# Fitting a minibinder to an NTP pyrophosphatase

The binder covers a mostly helical surface of an Actinomycetes NTP pyrophosphatase (non-canonical NTP hydrolase). Leucines and small alanines lie beside a row of glutamates, with basic residues toward either end.

Target sequence: MNSTGQDFLEIARGYRDTFPDGDRPLHILARLTEELGEVAEAVAHLERHGAKVAKHGEPSIDHLAEEIQDLIHNAFALVRYYSAEAALDDCVQRTLDAFRETDRLNT

Starting 83-residue minibinder: VTEKEIKEFQELNAELIEAAKSEIEKTKGKSPVDYAFAKTGLVVFQTFGAIYEEAVKLGDDSLARDVDRKLRKQGKIFRDHFS

Backbone model:
């Protein structure tokens, strides 16, 4: 797993160690559901123009990035819960290999 | 969780589901991103309803109260967005 993936595993561990009662599948799904709503709102805010931007304040790429980070580390909480780190690495590598095969065929 | 807590959650959840359906109709054909956000809100509120029901059935008060808190937060975000 690359350094970004290791960072998200470490963040997920930090949340597990801080809030261990929430390290269970239904709790994690509730947090994923929450983050889906927050990411969707952040995207909707960024796509607004004119008077709505002035009314609700300037949208922030930093805010979107924070919500994306929250979404991803909650998904990695599932990876840690099921000990799926190796399986995740394998499917990521297979996906990368598939794109590289297509790129070679198109060159 | 108490019967009072369950009833209050269910009433708020139903209100937010109906608010999401209303915003879906108001935004359809007018704002593609607001339409998508409203549909996402419907899915979020329906999913919280489902998880809450399972938490109560399991006797998982921690989860039920966590979902209640999340519903109230996401409901406020949703309504503020369309205000």
């Amino acid at each position: 797993m690359n350094s970004t993936g290791q960072d998200f595993l470490e963040i997920a561990r930090g949340y597990r160690d801080t809030f261990p009662d929430g390290d269970r599948p239904l709790h994690i799904l509730a947090r994923l559901t929450e983050e889906l709503g927050e990411v969707a709102e952040a995207v909707a805010h960024l796509e607004r123009h004119g008077a709505k931007v002035a009314k609700h304040g300037e949208p922030s790429i930093d805010h979107l990035a924070e919500e994306i980070q929250d979404l991803i580390h909650n998904a990695f909480a599932l990876v840690r819960y099921y000990s799926a780190e190796a399986a995740l690495d394998d499917c990521v590598q297979r996906t990368l290999d598939a794109f590289r095969e297509t790129d070679r065929l198109n060159t | 969780v108490t019967e009072k807590e369950i009833k209050e959650f269910q009433e708020l959840n139903a209100e937010l589901i109906e608010a999401a359906k209303s915003e879906i109709e108001k935004t359809k054909g007018k704002s593609p991103v607001d339409y998508a956000f409203a549909k996402t809100g419907l899915v979020v509120f329906q999913t919280f309803g489902a998880i809450y029901e399972e938490a109560v059935k399991l006797g998982d008060d921690s989860l039920a109260r966590d979902v209640d808190r999340k519903l109230r937060k996401q409901g406020k975000i949703f309504r503020d967005h369309f205000s």

All structures here are computed, so every effect on binding is a prediction, not a measurement. Each mutant is built on and compared with the baseline, the best design so far. Mutated residues belong to the binder, and the partners they touch belong to the target.

## Mutant 1

Phe37 packs against target Ala40, Glu41 and Ala44, and Leu63 against Leu26 and His27. What follows from changing phenylalanine 37 to glycine and leucine 63 to threonine?

Prediction: Binding is reduced, and no reliable pose emerges. Lost nonpolar bulk is a plausible cause.

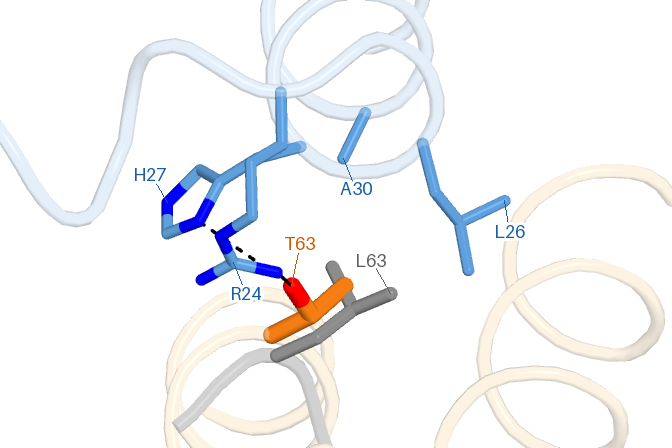
Leucine 63 to threonine near target Leu26 and His27, with the old side chain gray, the new orange and target residues blue. Throughout, dashed lines are the polar contacts of just the one model drawn; a bond that most other predictions lack is treated as absent in the text.

## Mutant 2

Gln74 hydrogen-bonds to target Glu38, and His81 to Glu41 and Arg48. What about glutamine 74 to lysine with histidine 81 to arginine?

Prediction: The pair reduces binding and leaves the pose uncertain. Nearby glutamates apparently do not guarantee that added positive charge helps.

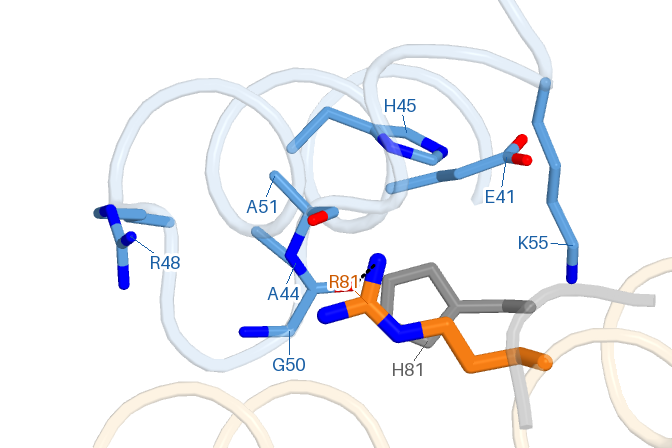
Histidine 81 to arginine near target Glu41 and Arg48.

## Mutant 3

Val33 touches target Val43, Ala44 and Glu47, while Lys70 forms a salt bridge with Glu34. How do valine 33 to isoleucine and lysine 70 to leucine fare?

Prediction: Binding is reduced, with no dependable pose. Leucine cannot form a salt bridge, which may contribute.

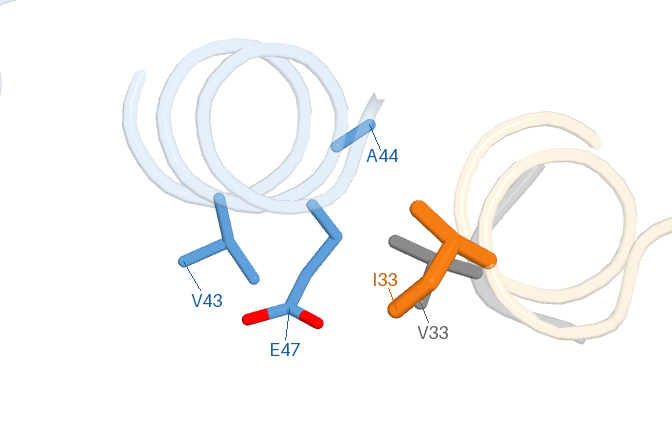
Valine 33 to isoleucine, overlaid on the baseline pose, near target Val43, Ala44 and Glu47.

## Mutant 4

Thr47 rests on target Thr33, while His81 contacts Glu41, Ala44 and Arg48. What comes of threonine 47 to asparagine and histidine 81 to tyrosine?

Prediction: Binding is improved, and both mutations enter the baseline. Asn47 only grazes Thr33. Tyr81 loses the Glu41 hydrogen bond but keeps Ala44 and Arg48 and reaches His45, so its larger ring may supply the gain.

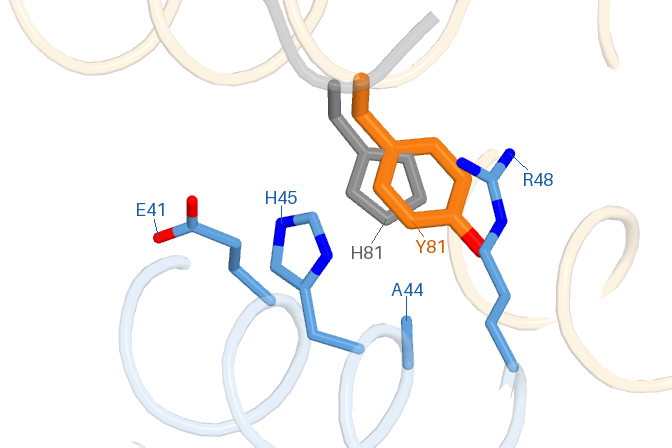
Histidine 81 to tyrosine near target Ala44, His45 and Arg48.

## Mutant 5

Lys70 pairs with target Glu34, and Gln74 hydrogen-bonds to Glu38. What happens with lysine 70 to methionine and glutamine 74 to leucine?

Prediction: Binding is greatly reduced. Both replacements still pack, but the salt bridge and hydrogen bond disappear, suggesting that these glutamates need polar partners.

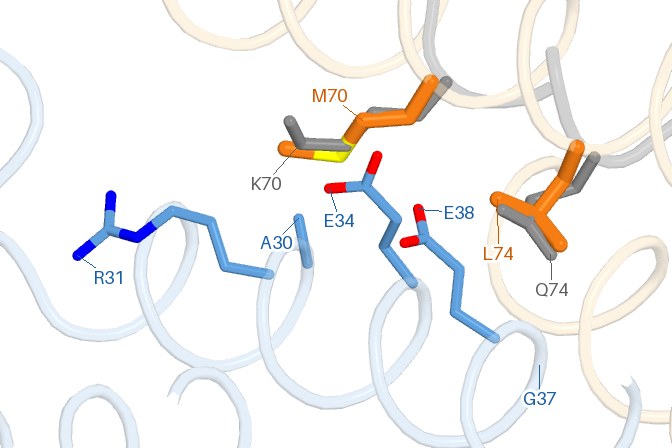
Lysine 70 to methionine and glutamine 74 to leucine near target Glu34 and Glu38.

## Mutant 6

Phe37 covers target Ala40, Glu41 and Ala44, while Val67 hardly reaches Ala30. What about phenylalanine 37 to methionine with valine 67 to phenylalanine?

Prediction: Binding is sharply reduced, and the binder cannot be placed reliably. Losing a flat ring at 37 or crowding at 67 could be responsible.

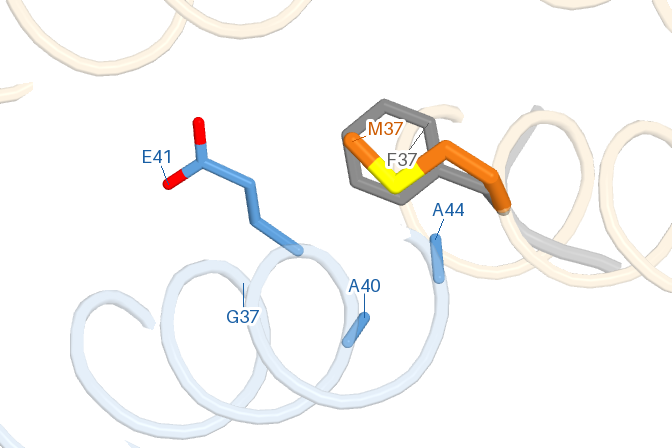
Phenylalanine 37 to methionine near target Ala40, Glu41 and Ala44.

## Mutant 7

Leu63 lies against target Leu26 and His27, and Lys73 bridges Glu34 and Glu38. What do leucine 63 to proline and lysine 73 to glutamate do?

Prediction: They reduce binding. Glu73 puts negative charge beside Glu34, probably turning attraction into repulsion. Pro63 keeps its contacts but may strain the helix.

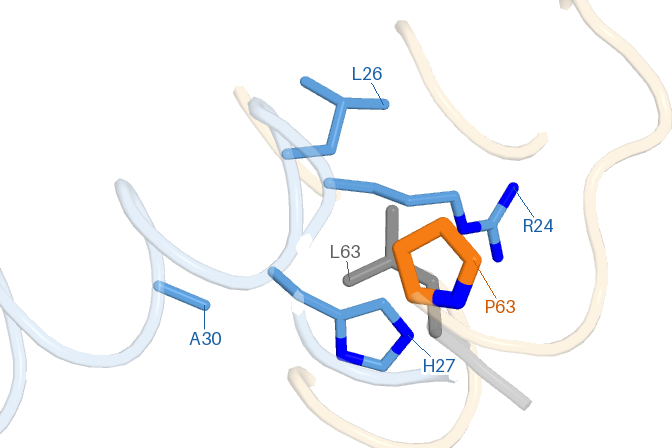
Leucine 63 to proline near target Leu26 and His27.

## Mutant 8

Phe37 meets target Ala40, Glu41 and Ala44, and Val44 meets Thr33 and Leu36. How do phenylalanine 37 to valine and valine 44 to glutamate fare?

Prediction: Binding is reduced. Val37 merely brushes the alanines, and Glu44 touches Thr33 and Gly37 but leaves Leu36. Both plausibly weaken nonpolar packing.

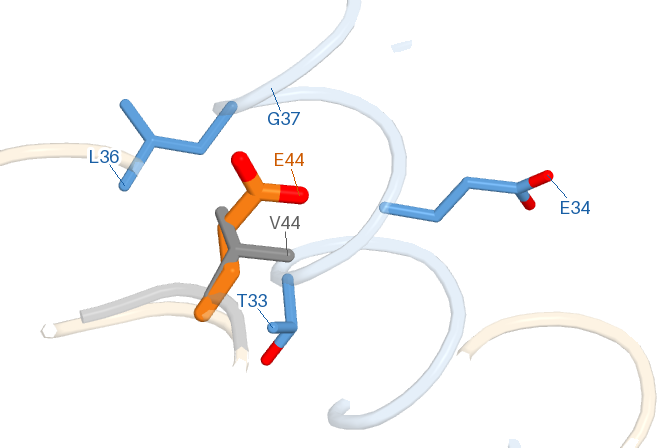
Valine 44 to glutamate near target Thr33, Leu36 and Gly37.

## Mutant 9

Ile51 sits on target Leu29 and Ala30, and Lys70 pairs with Glu34. What follows from isoleucine 51 to methionine and lysine 70 to histidine?

Prediction: Binding is greatly reduced, without a trustworthy pose. Histidine, shorter and mostly neutral, is probably a poor substitute beside Glu34.

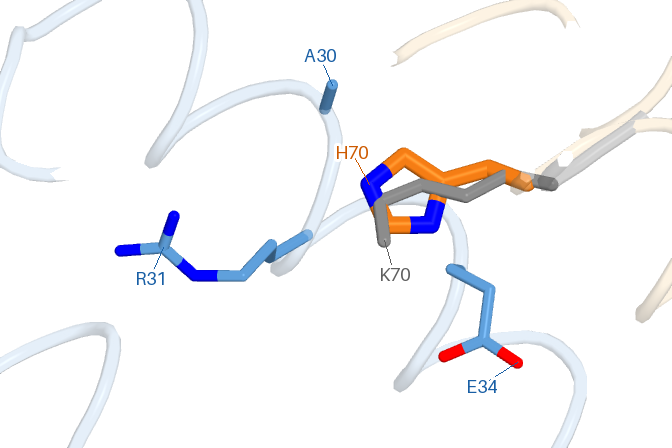
Lysine 70 to histidine near target Ala30, Arg31 and Glu34.

## Mutant 10

Thr40 touches target Leu36 and Ala40, and Ser62 hydrogen-bonds to Asp21. What about threonine 40 to leucine with serine 62 to aspartate?

Prediction: A large reduction in binding results, and the pose is unresolved. Leucine may be too bulky, or aspartate may repel Asp21.

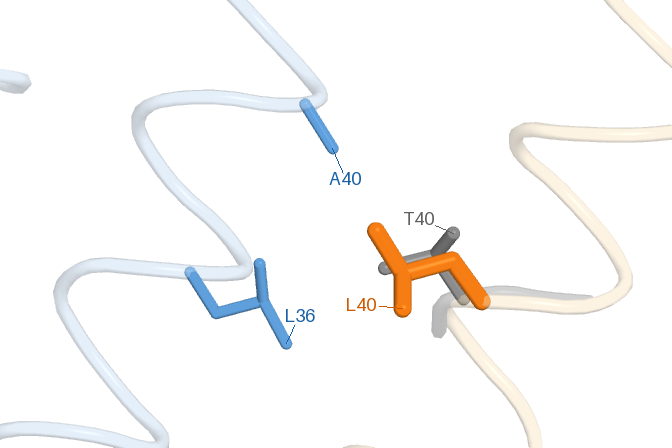
Threonine 40 to leucine near target Leu36 and Ala40.

## Mutant 11

Phe48 packs against target Thr33 and Glu34, while Val67 grazes Ala30. What comes of phenylalanine 48 to tyrosine and valine 67 to methionine?

Prediction: Binding is greatly reduced. Tyr48 keeps both partners and Met67 now packs against Ala30, so the contacts do not explain the loss.

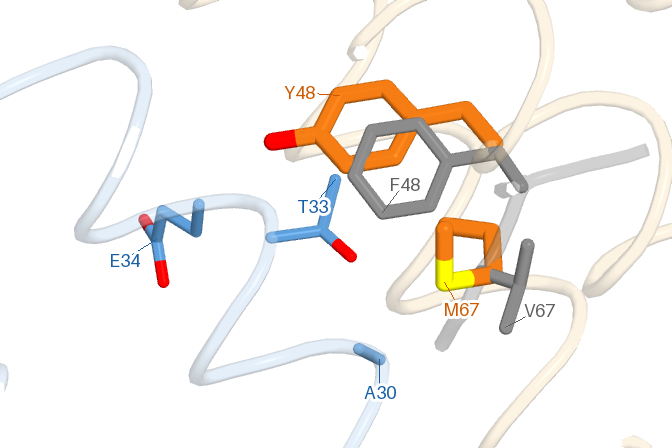
Phenylalanine 48 to tyrosine and valine 67 to methionine near target Ala30, Thr33 and Glu34.

## Mutant 12

Phe37 covers target Ala40, Glu41 and Ala44, and Tyr81 covers Ala44, His45 and Arg48. What do phenylalanine 37 to aspartate and tyrosine 81 to glutamine do?

Prediction: Together they reduce binding sharply. Asp37 retains only the alanines, and Gln81 makes only glancing contacts. Losing both rings probably strips away useful packing.

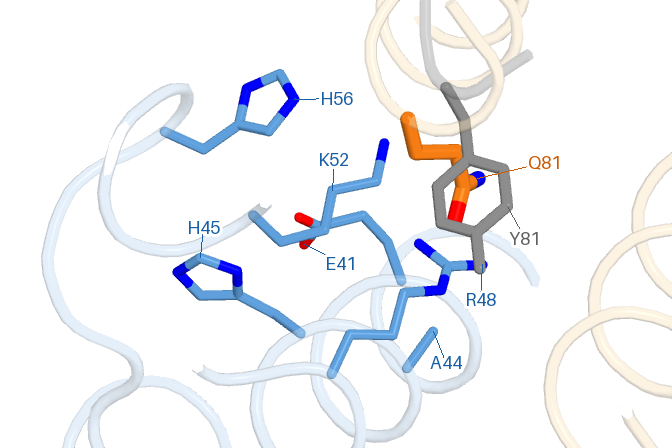
Tyrosine 81 to glutamine near target Glu41, Ala44 and His56.

## Mutant 13

Lys70 pairs with target Glu34, and Tyr81 hydrogen-bonds to Arg48. What happens with lysine 70 to tyrosine and tyrosine 81 to glutamate?

Prediction: Binding is greatly reduced. Tyr70 packs without a salt bridge. Glu81 gains one with Arg48 but sits near Glu41, so repulsion and the lost Glu34 pairing may outweigh it.

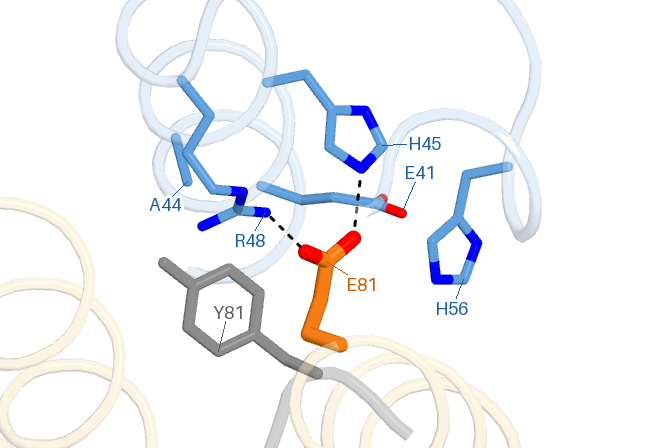
Tyrosine 81 to glutamate near target Glu41, His45 and Arg48.

## Mutant 14

Phe37 rests on target Ala40, Glu41 and Ala44, and Ile51 on Leu29 and Ala30. How do phenylalanine 37 to tyrosine and isoleucine 51 to leucine fare?

Prediction: The pair improves binding and joins the baseline. Both positions keep their partners, so the contacts offer no clear explanation, though the new shapes may fit better.

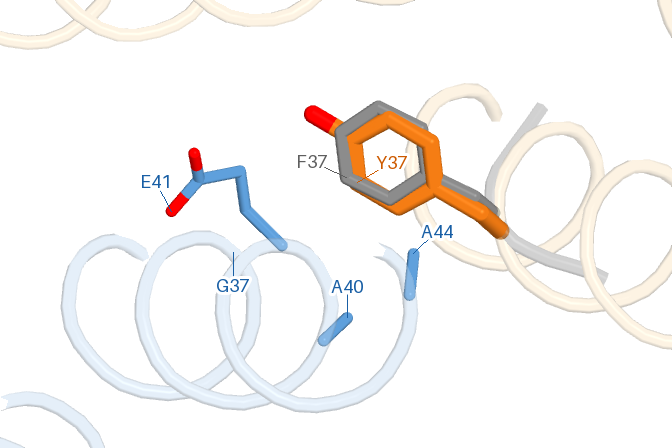
Phenylalanine 37 to tyrosine near target Ala40, Glu41 and Ala44.

## Mutant 15

Ser31, in a loop, makes no lasting target contact, and Leu58 only brushes Leu26. What about serine 31 to aspartate with leucine 58 to glutamine?

Prediction: Binding is improved, and both mutations are kept. Neither adds contacts. Elsewhere, a backbone hydrogen bond forms between binder Ser83 and target Lys55, while one between binder Tyr81 and target Arg48 disappears. The benefit may be indirect.

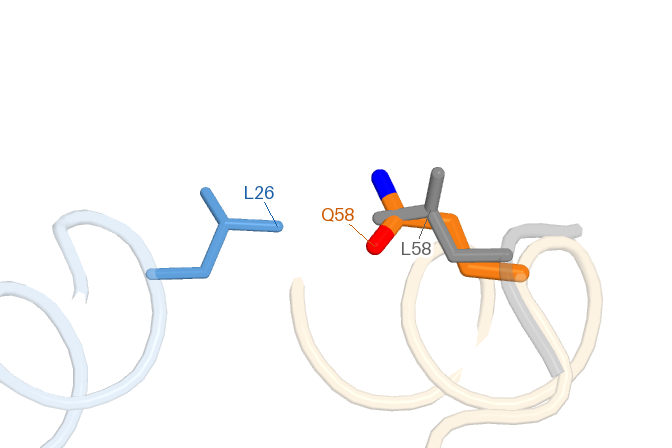
Leucine 58 to glutamine near target Leu26.

## Mutant 16

Leu63 touches target Leu26 and His27, and Lys70 contacts Ala30, Arg31 and Glu34. What follows from leucine 63 to glutamine and lysine 70 to leucine?

Prediction: Binding is sharply reduced. Gln63 hydrogen-bonds to His27 and the Leu26 backbone, apparently too little to offset losing the Glu34 salt bridge and packing against Leu26 and Arg31.

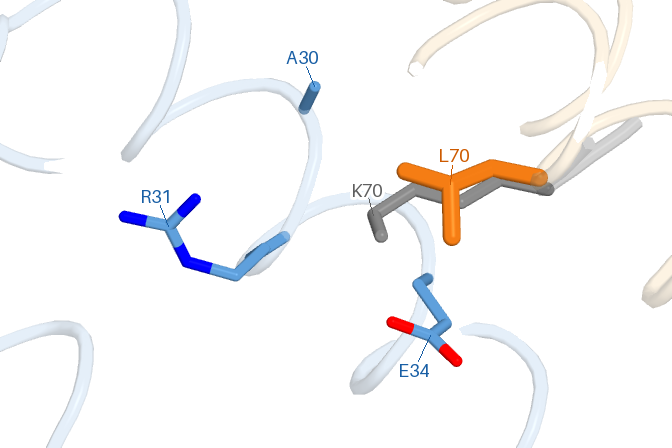
Lysine 70 to leucine near target Ala30, Arg31 and Glu34.

## What this target wants

Mutant 15 is the best design, with predicted binding greatly improved over the start. It carries Asp31, Tyr37, Asn47, Leu51, Gln58 and Tyr81.

Final sequence: VTEKEIKEFQELNAELIEAAKSEIEKTKGKDPVDYAYAKTGLVVFQNFGALYEEAVKQGDDSLARDVDRKLRKQGKIFRDYFS

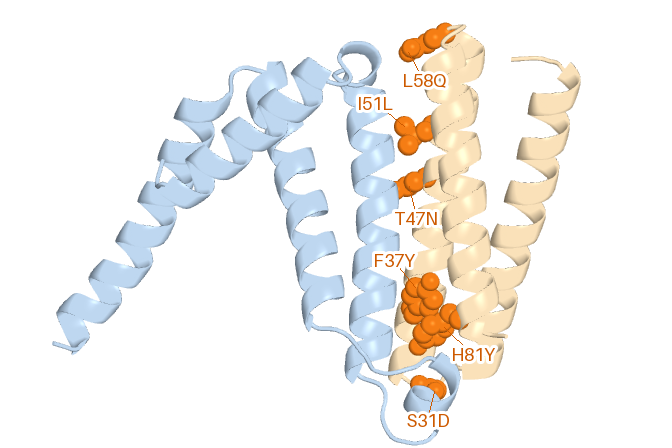
The final complex, with the target pale blue, the binder pale orange and side chains that differ from the start as orange spheres.

Because mutations came in pairs, preferences at single positions are inferences. The predictions favor aromatic rings at binder positions 37 and 81, around target Ala44, with tyrosine at both in the best design. Along the binder's second helix, they favor keeping compact Thr40 and nonpolar Val44, Phe48 and Leu51 against the target helix.

On the third helix, they favor nonpolar Leu63 against target Leu26 and His27, with positive Lys70 and Lys73 and hydrogen-bonding Gln74 facing target Glu34 and Glu38. Every mutant that replaces Lys70 has reduced predicted binding. The changes to avoid are removing those polar partners, giving up the rings, and placing acidic side chains beside the target's own.